The target is the T9SS type A sorting domain-containing protein of Barnesiella intestinihominis.

Target sequence: MRIYPTTVSGELFVCGAESPIYICNLAGHIVSIIDTTEEITVVDMSRLVAGVYLVRTGDKVVRLVKL

Starting nanobody, numbered sequentially: QVQLVESGGGLVQAGGSLRLSCAVSGRASSSLTVGWFRQAPGKEREFVAGITWNGRISYVADSAKGRFTISRDNAKNSVYLQMDSLKPEDTALYYCAAVRAGSGVLKLDASNYDYWGQGTQVTVSS

Backbone model:
């Protein structure tokens, strides 16, 4: 799994993810769940409050910053 | 453009069951996601369960996992919350809400939802 950009204001691109993709805040709360049926998934981050988030898919976790 | 009407609330004894319905009218689409939220007196509104219109993604909050089930009926343009093994702490005003979040996207924060019903009261007595 790869994500870009790792500092994001609008759209996040998630490659090679297992469905579903979980977006979590640092408190461990899930804020969004996204179904992926394609190799690249576009995730809209624009309504999230600025801060650090974790992208979880399967056993993988990647950190990102929302501006 | 989208309207939501809840029904099915009421008074029930602990251990009992209720089924809430959310009838969706207006311009529904595959990008629409429906969530159930609840608010007890003196508390903030909290996520209970949500489902994408195509049904591929659903989620039930940890406090209700194993007791509540969310489902949809496309023919009736409705979303259901089956509540089993009810506890007094489930007492709250239950709201149906919706947002156009994109295909296959479920949102859990109430602030992300644009359309709201008026709410239906659920009261669980001991």
């Amino acid at each position: 799994m790869r994500i870009y950009p790792t500092t994001v204001s609008g759209e996040l691109f998630v490659c090679g993810a297992e469905s579903p993709i979980y977006i979590c805040n640092l408190a461990g709360h899930i804020v969004s769940i996204i179904d992926t049926t394609e190799e690249i998934t576009v995730v809209d981050m624009s309504r999230l409050v600025a801060g650090v988030y974790l992208v979880r898919t399967g056993d993988k976790v990647v950190r990102l910053v929302k501006l | 453009q989208v309207q939501l009407v809840e029904s099915g609330g009421g008074l029930v004894q602990a251990g009992g069951s209720l089924r809430l319905s959310c009838a969706v009218s207006g311009r529904a689409s595959s990008s629409l996601t429906v969530g159930w939220f609840r608010q007890a007196p003196g508390k903030e509104r909290e996520f209970v369960a949500g489902i994408t219109w195509n049904g591929r993604i659903s989620y039930v909050a940890d406090s209700a996992k194993g007791r509540f089930t969310i489902s949809r009926d496309n023919a009736k343009n409705s979303v259901y919350l089956q509540m089993d093994s009810l506890k007094p702490e489930d007492t709250a005003l239950y709201y149906c809400a919706a947002v156009r979040a994109g295909s296959g996207v479920l949102k859990l924060d109430a602030s992300n939802y644009d359309y709201w019903g008026q709410g239906t009261q659920v009261t669980v007595s001991s």

All complexes here are computer models, and every binding outcome is a prediction drawn from them.

Binder Val105 rests on target Ile34, while Lys107 and Asp109 graze target Val31, all from the CDR3 loop. With threonine in place of Val105, leucine in place of Lys107 and glutamate in place of Asp109, does binding go down?

Prediction: No, it goes up, and this design becomes the template for further substitutions. Glu109 lies against target Val31, perhaps through its longer reach, and binder Val99 and Asn112 gain contacts with target Arg47.

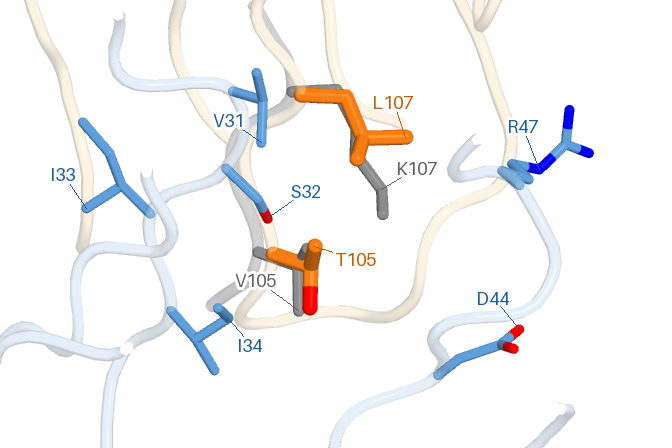
Threonine in place of Val105 and leucine in place of Lys107 near target Val31 to Ile34, Asp44 and Arg47, with old side chains gray, new ones orange and target residues blue. Dashes in these pictures mark polar contacts in a single prediction; the text counts only contacts that most of the models share.

Binder Tyr59, in CDR2, covers target Ile30 and Ile33, Leu107 brushes Val31, and Asp114 forms a salt bridge with Arg47. Do asparagine in place of both Tyr59 and Leu107, and threonine in place of Asp114, loosen the binder's hold?

Prediction: Yes, greatly. Asn59 misses target Ile30 and neutral Thr114 cannot pair charges with Arg47; both losses probably matter.

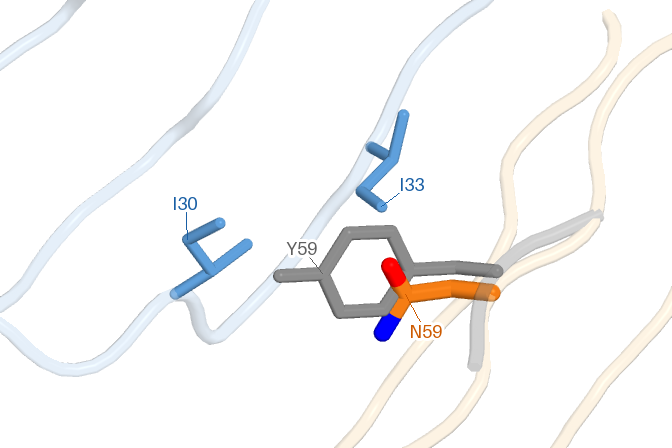
Asparagine in place of Tyr59, beside target Ile30 and Ile33.

Like Tyr59, binder Leu106 leans on target Ile33, and its backbone hydrogen-bonds to Ser32 and Ile33. Is binding diminished with valine in place of Tyr59 and glutamine in place of Leu106?

Prediction: Yes, severely, and the model cannot place the binder reliably. Smaller or more polar side chains may cover this hydrophobic patch poorly.

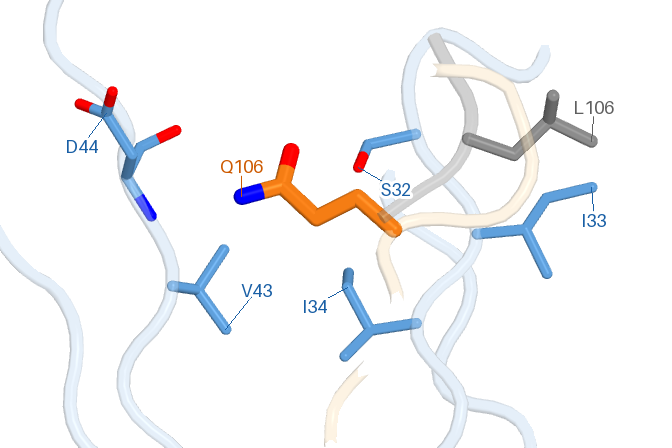
Glutamine in place of Leu106, near target Ser32 to Ile34, Val43 and Asp44.

Binder Arg100 just reaches target Arg47, and Ala101 has no lasting contact. Would phenylalanine in place of Arg100 and isoleucine in place of Ala101 help or hurt?

Prediction: Help, making this the template. Ile101 sits against target Asp44 and Arg47, and binder Leu107 replaces Val99 in packing against Arg47. Added contact and one less positive charge near that arginine could both contribute.

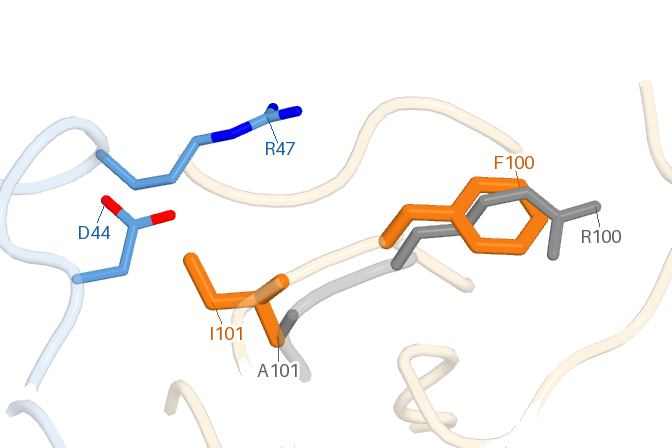
Phenylalanine in place of Arg100 and isoleucine in place of Ala101, by target Asp44 and Arg47.

Binder Val99 skims target Arg47, Ile101 meets Asp44 and Arg47, and Asp114 holds the salt bridge. How is affinity affected by serine in place of Val99, methionine in place of Ile101 and asparagine in place of Asp114?

Prediction: It falls sharply. Ser99 hydrogen-bonds to target Arg47 and Met101 keeps its neighbours, but the salt bridge and two hydrogen bonds elsewhere disappear. The missing charge is a likely factor.

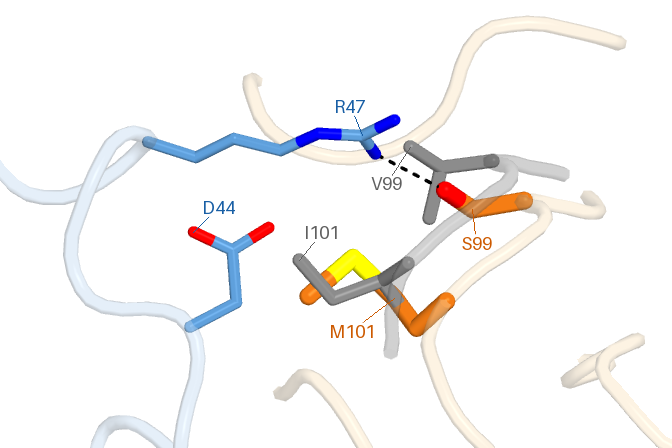
Serine in place of Val99 and methionine in place of Ile101, by target Asp44 and Arg47.

Binder Ile101 touches target Asp44, Gly102 makes no steady contact, and Leu106 lies on Ile33. Do valine in place of Ile101, threonine in place of Gly102 and glutamate in place of Leu106 improve binding?

Prediction: No, it is far weaker, with no dependable pose. A charge against the target's isoleucine may be costly, as may losing glycine's flexibility.

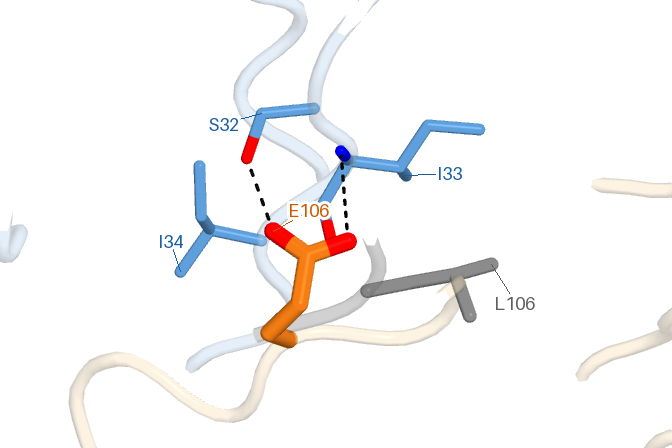
Glutamate in place of Leu106, near target Ser32, Ile33 and Ile34.

Binder Thr52 and Trp53, in CDR2, stay clear of the target, while Asn112 touches and hydrogen-bonds to target Arg47. With serine in place of Thr52, alanine in place of Trp53 and serine in place of Asn112, does binding drop?

Prediction: No, it rises, and this becomes the template. Ser112 keeps only a hydrogen bond to the target Arg47 backbone, and binder Ile57 gains target Ile34. Trimming CDR2 may let it settle closer, though no substitution is tested alone.

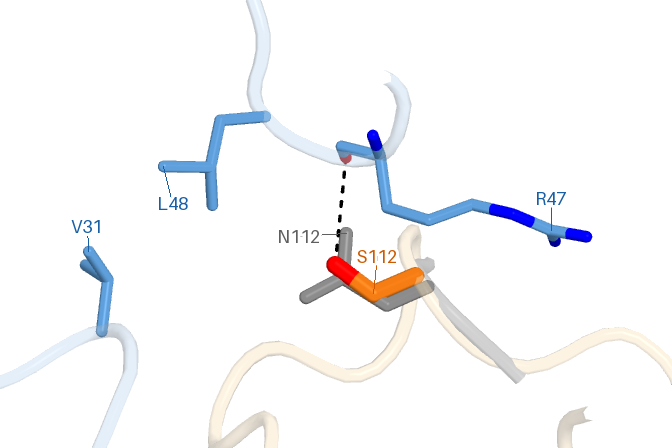
Serine in place of Asn112, near target Val31, Arg47 and Leu48.

Binder Tyr59 covers target Ile30 and Ile33, Gly104 pairs backbones with Asp35, and Asp114 binds Arg47. Do lysine in place of Tyr59 and glutamate in place of both Gly104 and Asp114 weaken the hold?

Prediction: Yes, drastically, leaving the binder's position uncertain. Lysine probably suits the isoleucines badly, and Glu104 could repel target Asp35.

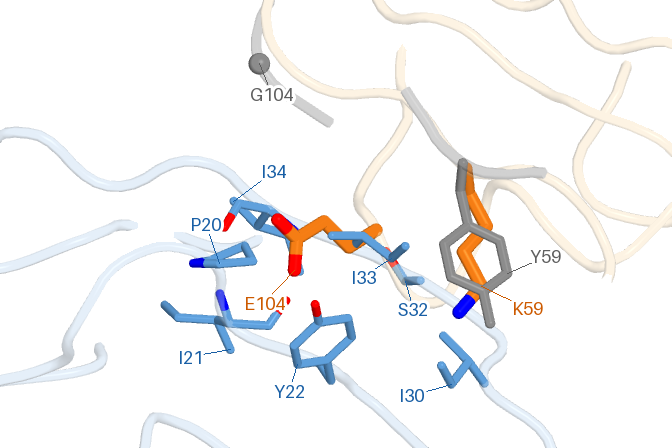
Lysine in place of Tyr59 and glutamate in place of Gly104, overlaid on the template's pose near target Pro20 to Tyr22, Ile30 and Ser32 to Ile34.

Binder Leu107 and Ser112 contact target Arg47, and Leu108 spans Ile30 to Ile33. Is binding diminished by histidine in place of Leu107, isoleucine in place of Leu108 and proline in place of Ser112?

Prediction: Yes, diminished. His107 hydrogen-bonds to target Ser32, but Ile108 no longer reaches that residue and binder Leu106 slips off Ile33. The new polar contact apparently cannot offset looser packing.

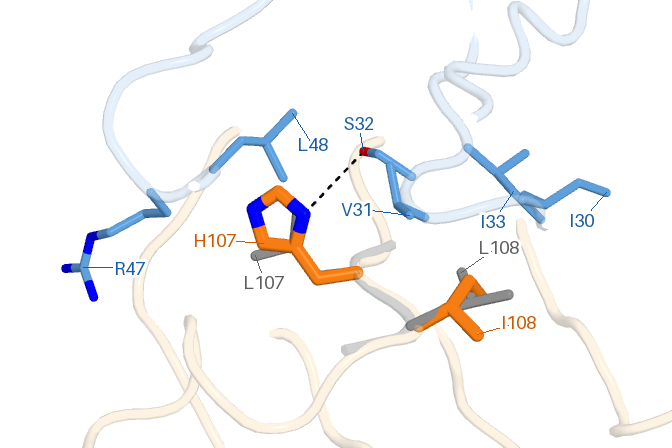
Histidine in place of Leu107 and isoleucine in place of Leu108, near target Ile30 to Ile33, Arg47 and Leu48.

In the template, Ile101 meets target Asp44 and Thr105 meets Ile34. Would asparagine in place of Ile101 and leucine in place of Thr105 help or hurt?

Prediction: Hurt, badly. Asn101 loses steady contact with the target, a plausible cause. Leu105 still touches Ile34, though its bulk may also count.

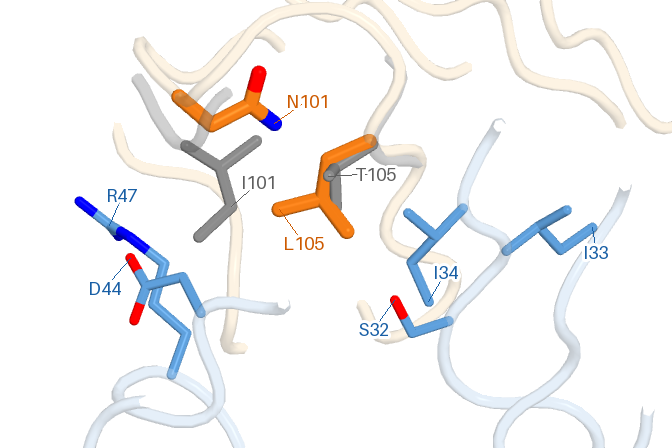
Asparagine in place of Ile101 and leucine in place of Thr105, near target Ser32 to Ile34, Asp44 and Arg47.

Binder Tyr59 and Leu106 share target Ile33, and Ser112 bonds to the Arg47 backbone. What happens to affinity with phenylalanine in place of both Tyr59 and Leu106, and glutamine in place of Ser112?

Prediction: It decreases steeply. Both rings preserve the earlier contacts, while Gln112 loses the hydrogen bond and may be too long. The contacts alone do not explain so large a drop.

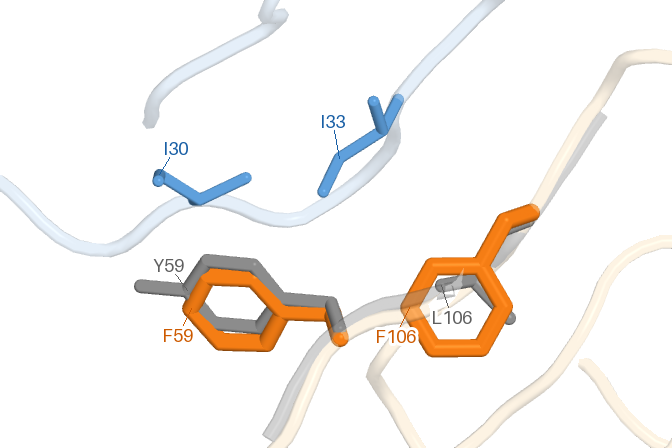
Phenylalanine in place of Tyr59 and Leu106, beside target Ile30 and Ile33.

Binder Ile101 touches target Asp44, Gly104 bonds to Asp35, and Leu108 lies along Ile30 to Ile33. Is binding better with phenylalanine in place of Ile101, asparagine in place of Gly104 and arginine in place of Leu108?

Prediction: No, much worse. Phe101 reaches target Arg47 and the other two add hydrogen bonds, but Arg108 gives up Ser32 and Ile33. This stretch seems to prefer a hydrophobic partner.

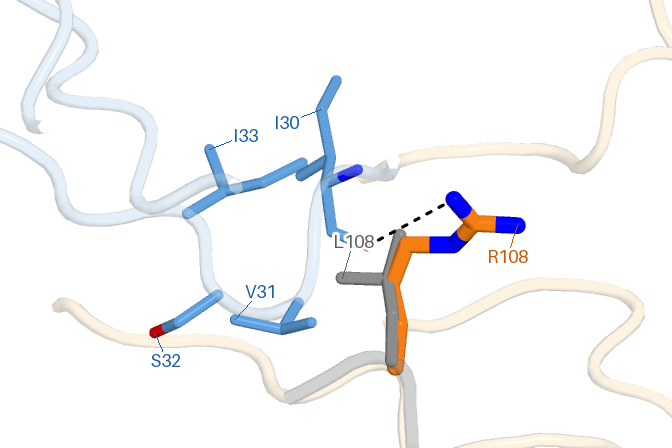
Arginine in place of Leu108, along target Ile30 to Ile33.

Binder Ile101, Thr105 and Asp114 meet target Asp44, Ile34 and Arg47 respectively. Does binding go down with histidine in place of Ile101, isoleucine in place of Thr105 and glutamine in place of Asp114?

Prediction: Yes, a long way. His101 and Ile105 keep their partners, but uncharged Gln114 hardly reaches target Arg47, again pointing to the salt bridge.

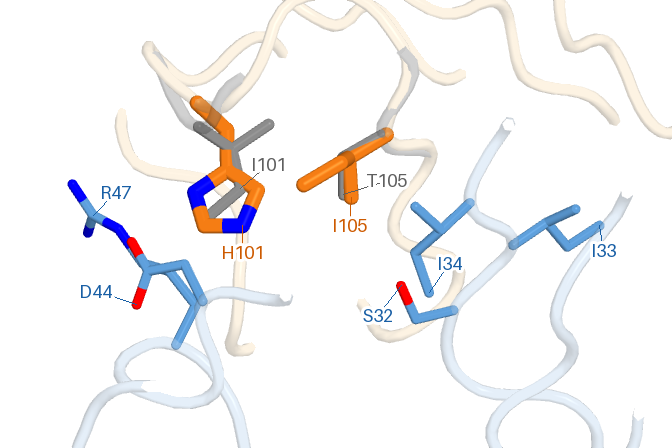
Histidine in place of Ile101 and isoleucine in place of Thr105, near target Ser32 to Ile34, Asp44 and Arg47.

Binder Tyr59 rests on target Ile30 and Ile33, Thr105 on Ile34, and Ser112 bonds to Arg47. Is the hold reduced by phenylalanine in place of Tyr59, proline in place of Thr105 and valine in place of Ser112?

Prediction: Yes, heavily. Each new residue keeps the same partners, yet binder Ile57 leaves target Ile34 and binder Leu107 leaves Arg47. Proline may distort the loop, and tyrosine's hydroxyl could matter too.

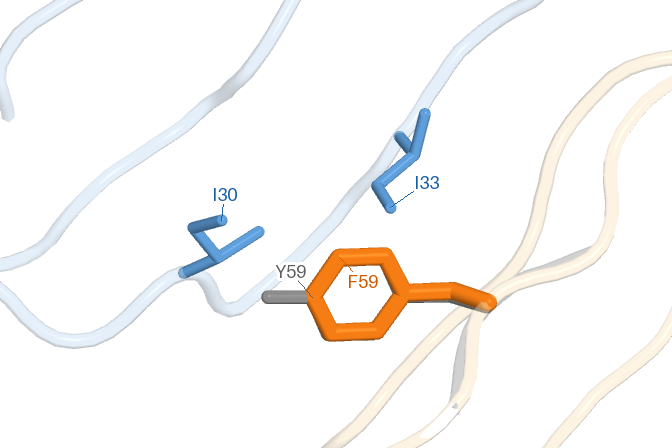
Phenylalanine in place of Tyr59, beside target Ile30 and Ile33.

Binder Leu106 and Leu108 line target Ile30 to Ile33, and Asp114 pairs with Arg47. Is binding diminished with glutamine in place of Leu106 and isoleucine in place of both Leu108 and Asp114?

Prediction: Yes, profoundly, and no trustworthy pose emerges. Disturbing the hydrophobic contact and the charge pair together probably leaves too little anchorage.

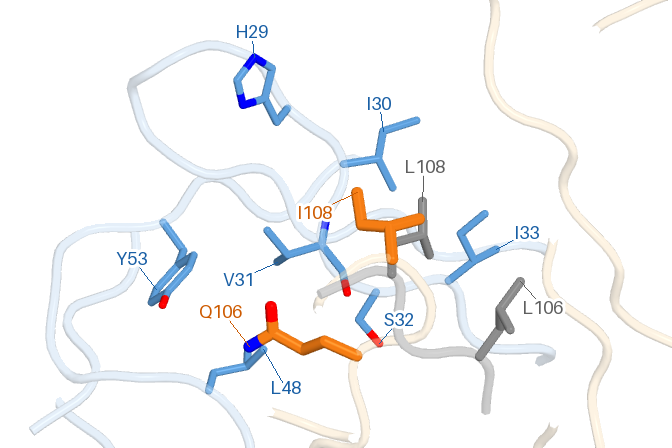
Glutamine in place of Leu106 and isoleucine in place of Leu108, overlaid on the template's pose near target His29 to Ile33, Leu48 and Tyr53.

Binder Ile101, Leu106 and Glu109 touch target Asp44, Ile33 and Val31 respectively. Would threonine in place of Ile101, glutamate in place of Leu106 and isoleucine in place of Glu109 help or hurt?

Prediction: Hurt, considerably. The binder shifts, and Glu106 forms a salt bridge with target Arg47. The backbone pairing with target Ile33 and binder Arg56's bridge to Asp35 are lost, likely outweighing that gain.

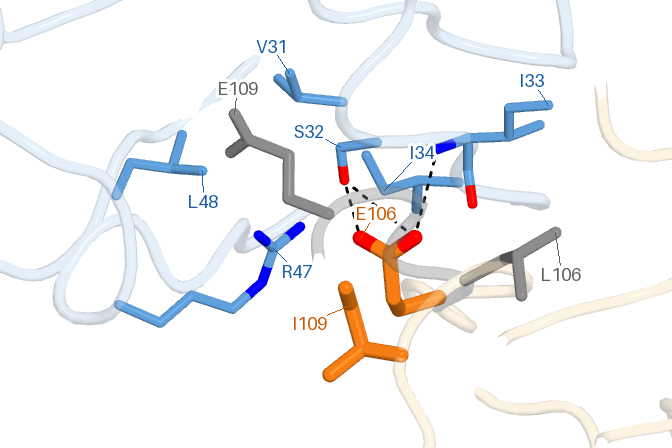
Glutamate in place of Leu106 and isoleucine in place of Glu109, near target Val31 to Ile34, Arg47 and Leu48.

Binder Arg56, in CDR2, pairs with target Asp35, Val99 grazes Arg47, and Thr105 touches Ile34. How does affinity respond to alanine in place of Arg56, tyrosine in place of Val99 and phenylalanine in place of Thr105?

Prediction: It plunges, and the model finds no convincing pose. Alanine cannot form the salt bridge, and the two rings may crowd the interface.

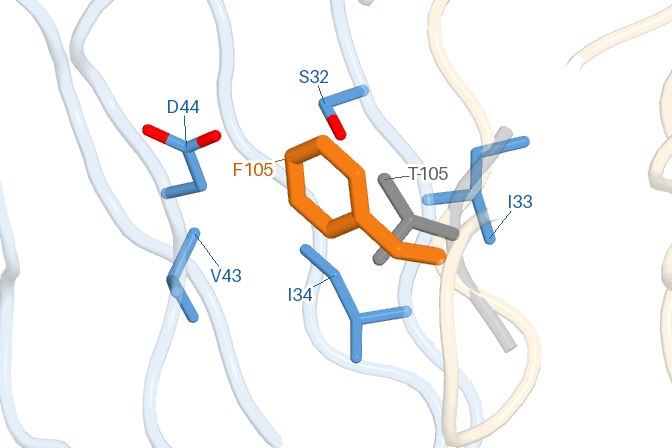
Phenylalanine in place of Thr105, near target Ser32 to Ile34, Val43 and Asp44.

Binder Phe100 only brushes target Arg47, while Ser112 bonds to its backbone. Do tyrosine in place of Phe100 and alanine in place of Ser112 improve binding?

Prediction: No, it stays about the same, and the template is kept. Both new residues touch target Arg47 only lightly, suggesting that serine's hydrogen bond is dispensable.

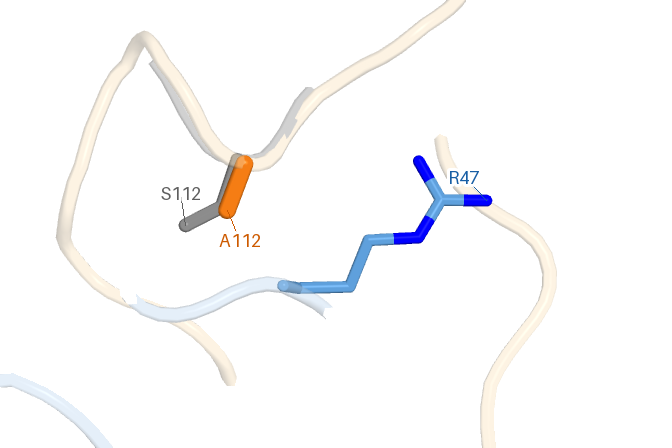
Alanine in place of Ser112, beside target Arg47.

The best design is the last template, predicted to bind far better than the starting nanobody, with a confidently modelled interface. It carries forward Ser52, Ala53, Phe100, Ile101, Thr105, Leu107, Glu109 and Ser112.

Final sequence: QVQLVESGGGLVQAGGSLRLSCAVSGRASSSLTVGWFRQAPGKEREFVAGISANGRISYVADSAKGRFTISRDNAKNSVYLQMDSLKPEDTALYYCAAVFIGSGTLLLEASSYDYWGQGTQVTVSS

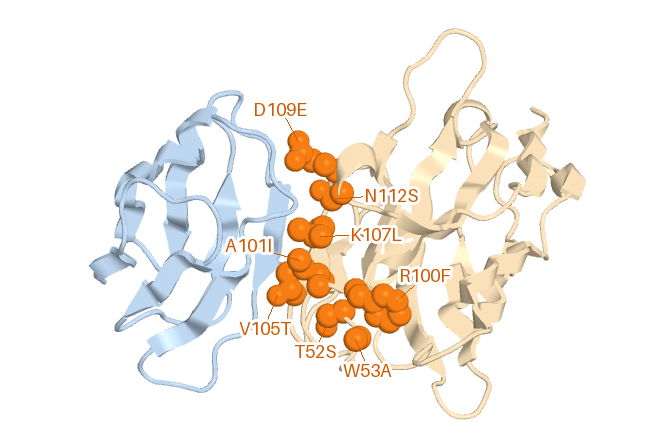
The final complex, with the target pale blue, the binder pale orange and side chains that differ from the start as orange spheres.

What does this target want from a binder? Since substitutions came in groups, each preference is an inference. The predictions favor backbone pairing from binder Gly104, Leu106 and Leu108 to target Asp35, Ile33 and Val31, with Ile57, Tyr59 and those two leucines covering the hydrophobic stretch from target Ile30 to Ile34. They favor two flanking salt bridges, binder Arg56 to target Asp35 and binder Asp114 to target Arg47. Binder Ile101 against target Asp44 and Leu107 against Arg47 add packing, while small residues suit binder positions 105 and 112.

The predictions discourage charged or polar replacements for binder Leu106 and Leu108, bulk at 104 and 105, and trading packing for extra hydrogen bonds. Every design that replaced Tyr59, Ile101 or Asp114 is predicted to bind much worse, even when the new side chain was a close relative.